Q: What surface does this minibinder cover on the bacterial flagellar secretion chaperone FliS?

The target sequence is: MYNARVKNYQREALKTRVAGADRYEIIQMLMAGAVEKMVLAKVSIEKRHLEAKAEHISKASAIIEALRGSLDFEVGGEVTENLYALYSYMLDRLLDASMQNDPAIVDEVSNLLKEIKSAWDAIPIDVRKQTLDANGADANVG

The starting binder is: MSAFERRLRALEEARGNPERAEILRELLERLPPERRAPAVEAMADVLYPASTPEGRAARARLIAEVYREEGREPPPPR

Folding the sequences together gives this model.
Amino acid sequence: MYNARVKNYQREALKTRVAGADRYEIIQMLMAGAVEKMVLAKVSIEKRHLEAKAEHISKASAIIEALRGSLDFEVGGEVTENLYALYSYMLDRLLDASMQNDPAIVDEVSNLLKEIKSAWDAIPIDVRKQTLDANGADANVG
Amino acid sequence: MSAFERRLRALEEARGNPERAEILRELLERLPPERRAPAVEAMADVLYPASTPEGRAARARLIAEVYREEGREPPPPR
């Protein structure tokens, strides 16, 4: 049975969870979401639901573009340059996947993003605080 | 009932945290203007699952808030 008060509570809890997320966690969520969109795109290609595929690839690409744009070359050095190139490759491959309707190309990009996400997830908590607070309000040291 | 209402009121007082919109605006500022609308819609889709009418409303508000802060007209809510 639908319950408006329960729905309102769920909405406010979701809003609170999102409002409390910091930059590290938002990027984490965006990476996971892009992987999910690519899974949906692959399924859509396999089922010949090509309009759904286009939407899923478009959304995954938009998120990857934002992740690429988020890179800070002022402090990132060679790792940032390599990651920028990797995101750029992934975007080009997603265009190919969409034009060719090739789920194997979607898998290739999804696996690359999973590797990036695995490295992001492994960042230690004290380093996360430095990254998310540019002034290092509680940073530390290694 | 009364405890539920008190809890709901406390959650309403926590409303309007601009931190999320500010982070998304930072991500969007590095994109060409024509790529920002699909980006904010994709990011909102991930951050606010649209399984409920309330979630859909929250994502529409988030998108509109980010667009307004960039001086752009938001898309119609859906």

A: It covers a mostly helical face, with a hydrophobic center around target Ile26, Leu30 and Ile63 and a charged rim that includes Arg23, Lys37, Lys59 and Glu65. The binder's first two helices and the loop between them lie against it. All structures and outcomes here are computed, not measured. Each mutant is built on and compared with the incumbent, the best design so far.

Q: What does Leu27Met/Thr52Glu do?

A: Leu27, in the binder's first helix, rests on target Ser70, while loop residue Thr52 has no steady contact. The mutant is predicted to bind better and becomes the incumbent. Met27 keeps Ser70 and also reaches target Leu30, Ala66 and Leu67, whereas Glu52 finds no partner. The longer, flexible methionine probably fills the space better, though the replacements are not tested separately.

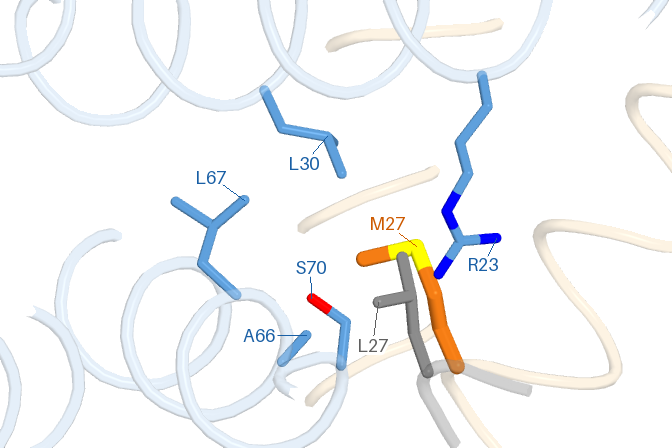
Leu27Met near target Leu30, Ala66, Leu67 and Ser70, with the old side chain gray, the new one orange and target residues blue. Here and below, any dashes link polar atoms that lie close in one sampled model; the text counts only contacts that most of the models share.

Q: And Asp45Gln?

A: Asp45, in the second helix, forms salt bridges with target Lys37 and Lys59. Predicted affinity decreases sharply. Gln45 hydrogen-bonds to Lys37 and still touches Lys59, but a neutral amide apparently cannot stand in for a negative charge between two lysines. New salt bridges form elsewhere, while the one from binder Glu26 to target Arg23 is lost.

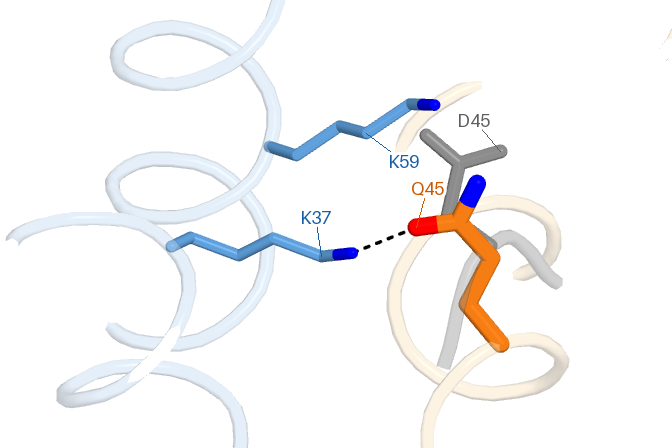
Asp45Gln with target Lys37 and Lys59.

Q: How does Glu26Trp/Arg30Glu fare?

A: Binder Glu26 pairs with target Arg23, and Arg30, in the following loop, lies against target Gly69. This is a much poorer predicted binder. The binder shifts, with Trp26 against target Arg23 and Ser70, and Glu30 still at Gly69. Trading a salt bridge for bulk may be the cause, but so may the charge reversal.

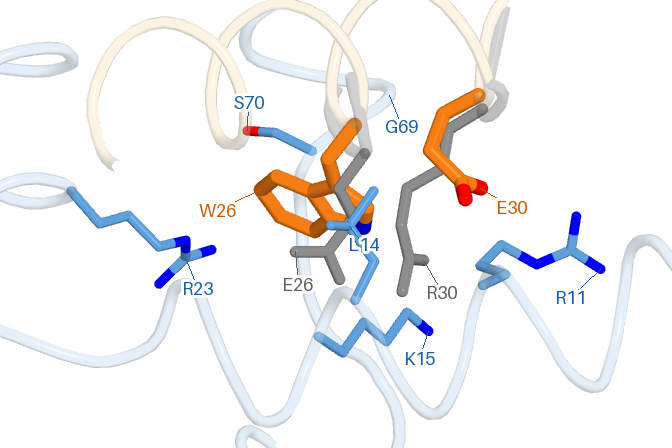
Glu26Trp/Arg30Glu near target Arg23, Gly69 and Ser70, with the old binder laid onto the new pose.

Q: What about Ile23Leu/Leu47Met?

A: Ile23, in the first helix, touches target Asp22, Arg23 and Ile26; Leu47, in the second, touches target Met29 and Leu30. The pair is predicted to be deleterious. Leu23 loses Asp22, and Met47 exchanges its partners for target Ile26. Both remain hydrophobic, which suggests that shape matters at one or both sites.

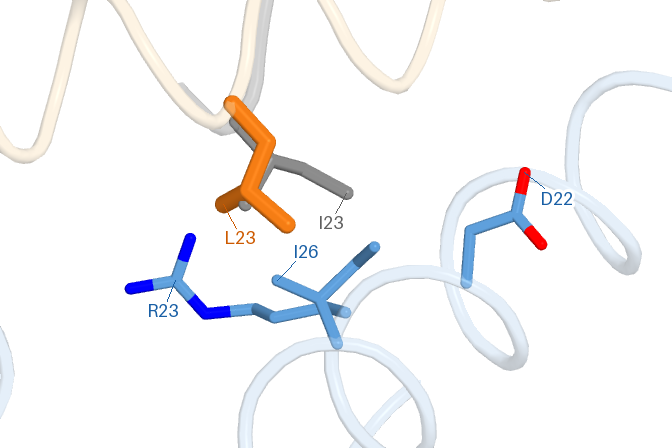
Ile23Leu with target Asp22, Arg23 and Ile26.

Q: What happens with Tyr48Leu?

A: Tyr48 sits in a binder loop without lasting target contact. The mutant is predicted to bind worse. Leu48 has no steady partner either, so the contacts do not explain the result.

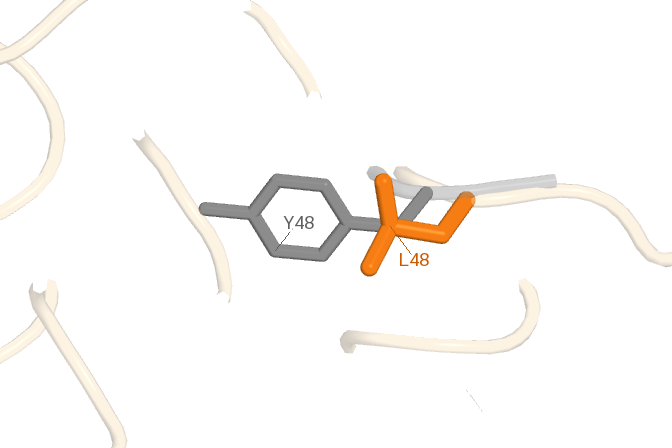
Tyr48Leu, with no target residue close enough to draw.

Q: And Glu26Ser/Ala42Ile?

A: Binder Glu26 bridges to target Arg23, and Ala42, in the second helix, nestles against target Lys59 and Ile63. The combination is predicted to be very harmful. The binder cannot be placed reliably, so its new contacts are unknown. Branched isoleucine may crowd a site that suits alanine, and serine gives up the charge that pairs with Arg23.

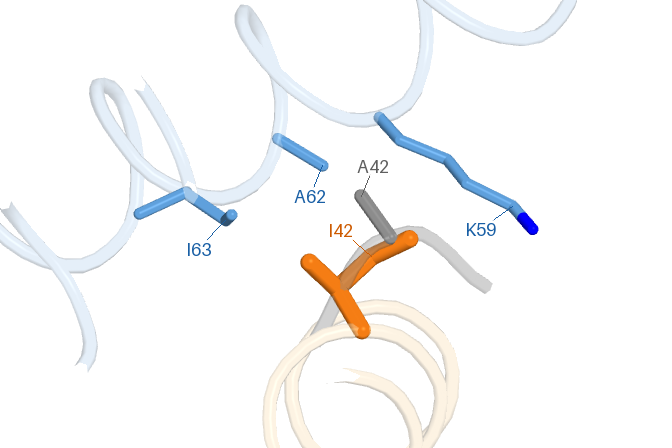
Ala42Ile with target Lys59, Ala62 and Ile63.

Q: What does Arg35Val do?

A: Arg35, in the second helix, makes a salt bridge with target Glu65. Predicted affinity decreases greatly, and no dependable binding arrangement emerges. Valine has neither arginine's reach nor its charge, and it is less suited to a helix, so both the ion pair and the local structure could suffer.

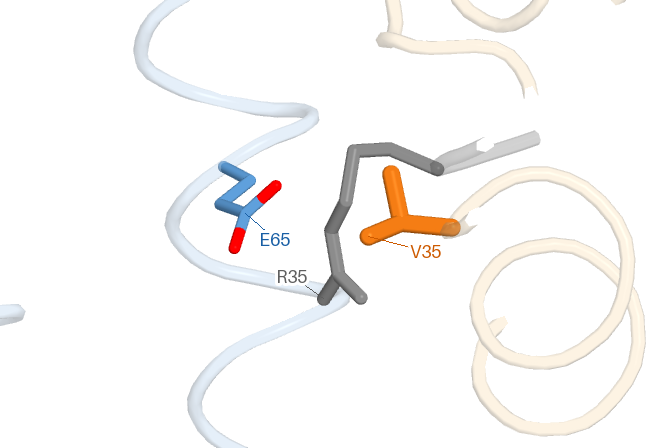
Arg35Val with target Glu65.

Q: How about Glu26His/Ala42Trp?

A: Again, binder Glu26 pairs with target Arg23, and Ala42 meets target Lys59 and Ile63. The mutant is predicted to bind far worse, and its position on the target is uncertain. Crowding at position 42 would fit both tryptophan and isoleucine, but each comes with the loss of Glu26, so the blame cannot be assigned.

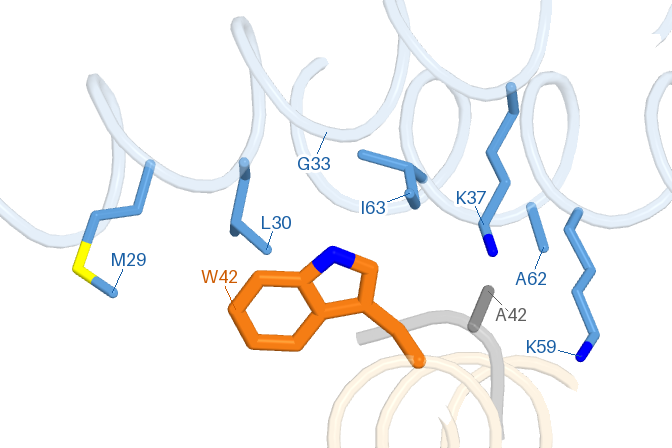
Ala42Trp laid onto the earlier design's pose, near target Leu30, Lys37, Lys59 and Ile63.

Q: And Glu19Phe/Arg35Ala?

A: Glu19, in the first helix, lies near the similarly charged target Asp22, while Arg35 pairs with target Glu65. These replacements are predicted to be strongly deleterious. Phe19 settles on target Val18, but Ala35 only grazes Glu65. Given Arg35Val, losing the arginine is the likelier cause.

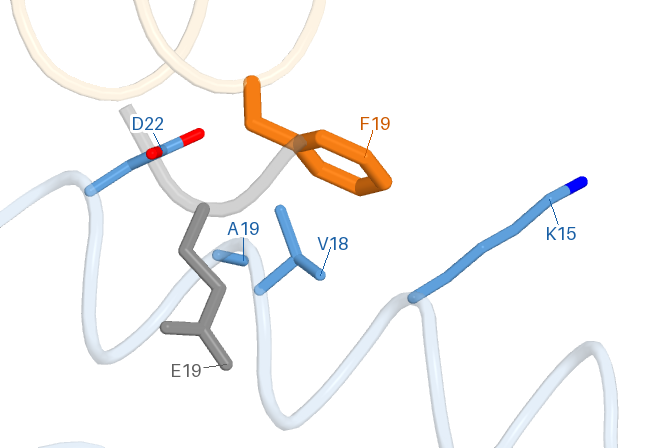
Glu19Phe near target Val18 and Asp22, with the old binder laid onto the new pose.

Q: What comes of Pro38Phe?

A: Pro38, in the second helix, just brushes target Ala62. The mutant is a poorer predicted binder. Phe38 spreads over target Ser58, Lys59 and Ala62, but binder Leu31 loses target Ala66, and binder Arg30 approaches the positive target Arg23. The ring may gain its contacts at its neighbors' expense.

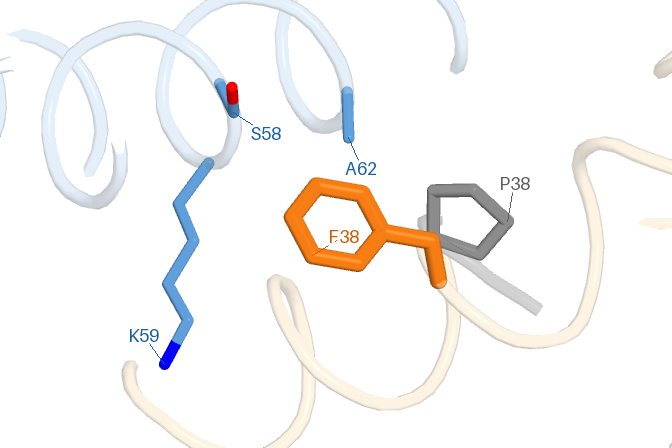
Pro38Phe with target Ser58, Lys59 and Ala62.

Q: What about Ile23Ala?

A: Binder Ile23 lies across target Asp22, Arg23 and Ile26. Shortening it is predicted to be harmful. Ala23 retains only Arg23. Binder Glu19 is no longer close to target Asp22, but the lost packing seems to outweigh any relief from that repulsion.

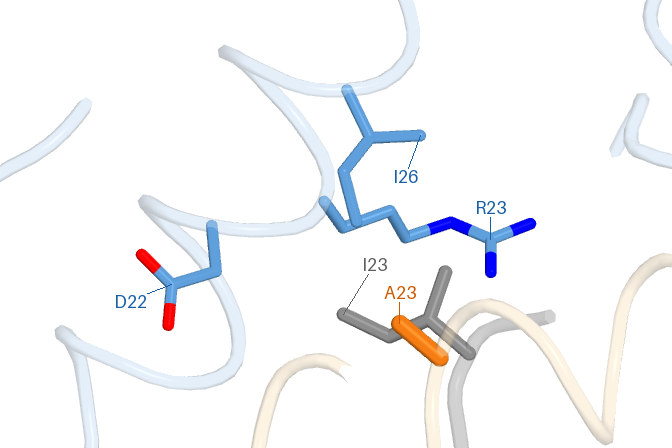
Ile23Ala with target Asp22, Arg23 and Ile26.

Q: How does Asn17Met/Pro18Arg fare?

A: Both positions are in the first helix, and neither steadily touches the target. The pair is predicted to be beneficial and joins Leu27Met/Thr52Glu in the incumbent. The new side chains also lack steady contacts, but binder Leu47 gains target Ile26, and binder Glu19 is no longer beside target Asp22. The effect may be indirect, perhaps through a change in the helix once proline is gone.

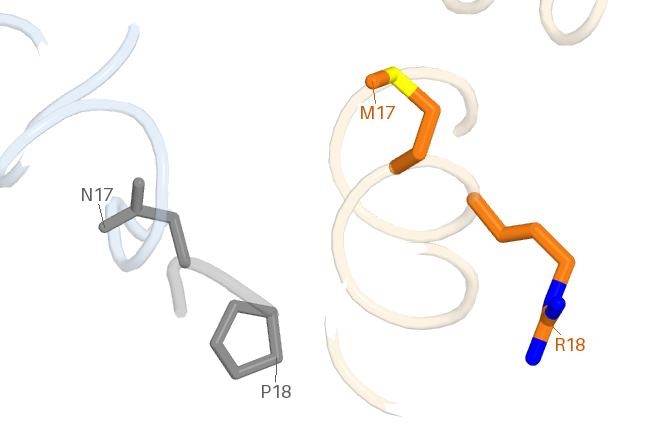
Asn17Met/Pro18Arg, with the old binder laid onto the new pose and no target residue close enough to draw.

Q: And Ala50Pro/Glu70Ala?

A: Both are binder loop residues with no persistent target contact. The change is predicted to be neutral, so the incumbent stays. Neither new residue engages the target, which probably explains the tolerance.

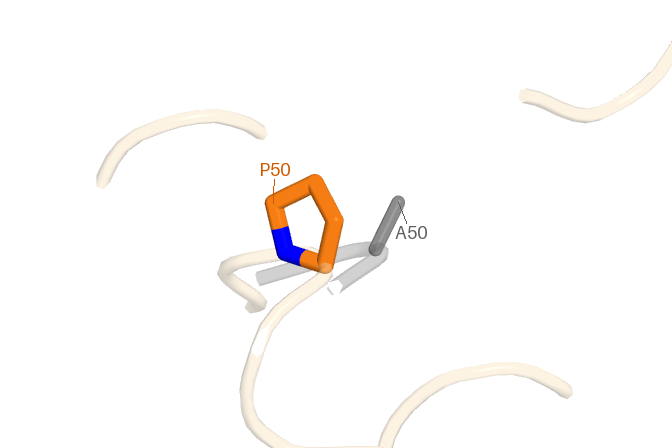
Ala50Pro, with no target residue near enough to show.

Q: What does Arg20Tyr/Ile23Gly do?

A: Arg20, in the first helix, hydrogen-bonds to the backbone of target Val18 and touches Val18, Ala19 and Ile26. Binder Ile23 rests on target Arg23 and Ile26. The mutant is predicted to bind much worse and has no reliable placement. Glycine removes side-chain packing and can loosen a helix, a plausible cause given Ile23Ala, though tyrosine may contribute.

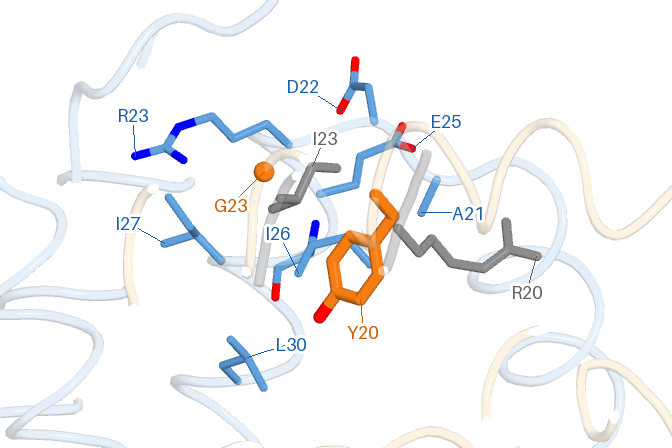
Arg20Tyr/Ile23Gly laid onto the earlier design's pose, near target Asp22, Arg23 and Ile26.

Q: What about Leu24Tyr/Glu26Arg?

A: Leu24, in the first helix, lightly touches target Ile26, and binder Glu26 pairs with target Arg23. Predicted affinity decreases steeply. Tyr24 leans on Ile26, but Arg26 has no stable partner and the binder shifts. Its Asp45 loses the bridge to target Lys59, and its Leu47 loses target Ile26 and Leu30. Repulsion from Arg23, tyrosine's bulk or both could drive the shift.

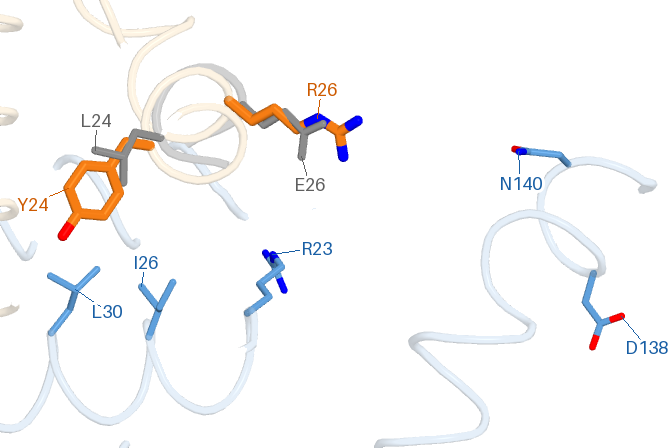
Leu24Tyr/Glu26Arg with target Arg23, Ile26 and Leu30.

Q: And Arg20Glu?

A: Binder Arg20 hydrogen-bonds to the target backbone at Val18 and lies against Val18, Ala19 and Ile26. The replacement is predicted to be helpful and enters the incumbent. Glu20 forms a salt bridge with target Arg17, hydrogen-bonds to the backbone of Gly20 and Ala21, and still touches Ala19 and Ile26. Binder Met17 now meets target Ala19 and binder Tyr48 hydrogen-bonds to target Arg17, although Leu47 loses target Ile26. A carboxylate likely suits this target loop because it can pair with arginine while accepting hydrogen bonds from backbone amides.

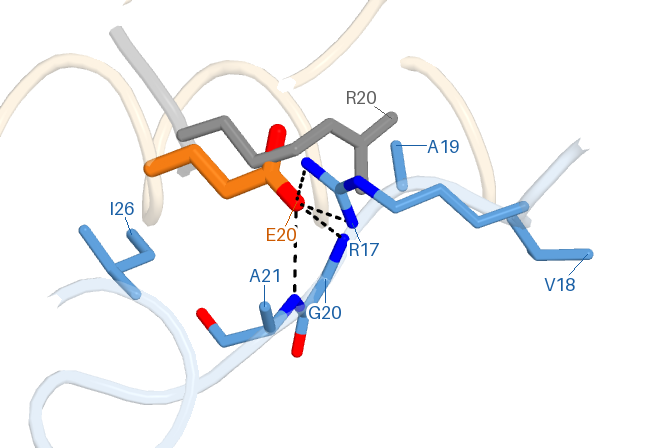
Arg20Glu with target Arg17, Val18, Ala19, Gly20, Ala21 and Ile26.

Q: Which design is best overall?

A: The one carrying Asn17Met/Pro18Arg/Arg20Glu/Leu27Met/Thr52Glu. It is predicted to bind far better than the starting design, with a confidently modelled interface.

Its sequence is: MSAFERRLRALEEARGMREEAEILREMLERLPPERRAPAVEAMADVLYPASEPEGRAARARLIAEVYREEGREPPPPR

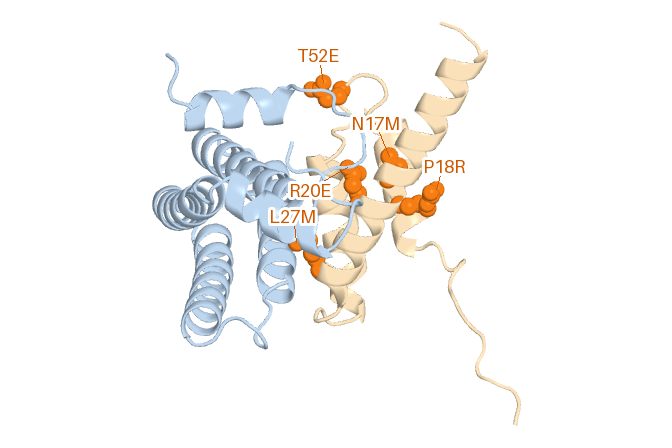
The whole final complex, with the target pale blue, the binder pale orange and side chains that differ from the start as orange spheres.

Q: What does this target want from a binder?

A: At the center, the predictions favor well-fitted hydrophobic side chains: binder Ile23 against target Ile26, Met27 reaching target Leu30, Ala66 and Leu67, and binder Met43, Val46 and Leu47 gathered around Leu30. Binder position 42 probably needs to stay small.

At the rim, they favor complementary charges: binder Asp45 between target Lys37 and Lys59, Arg35 opposite target Glu65, and Glu20 at target Arg17 and the nearby loop backbone. They also favor keeping binder Tyr48, which ends up against Arg17. The case for binder Glu26 is less certain: every mutant replacing it is a far poorer predicted binder, but none changes it alone, and its salt bridge is not among the final contacts.

The predictions argue against removing the charge at binder position 35 or 45, shrinking Ile23, or putting a bulky ring at position 38, even though that ring touches more of the target.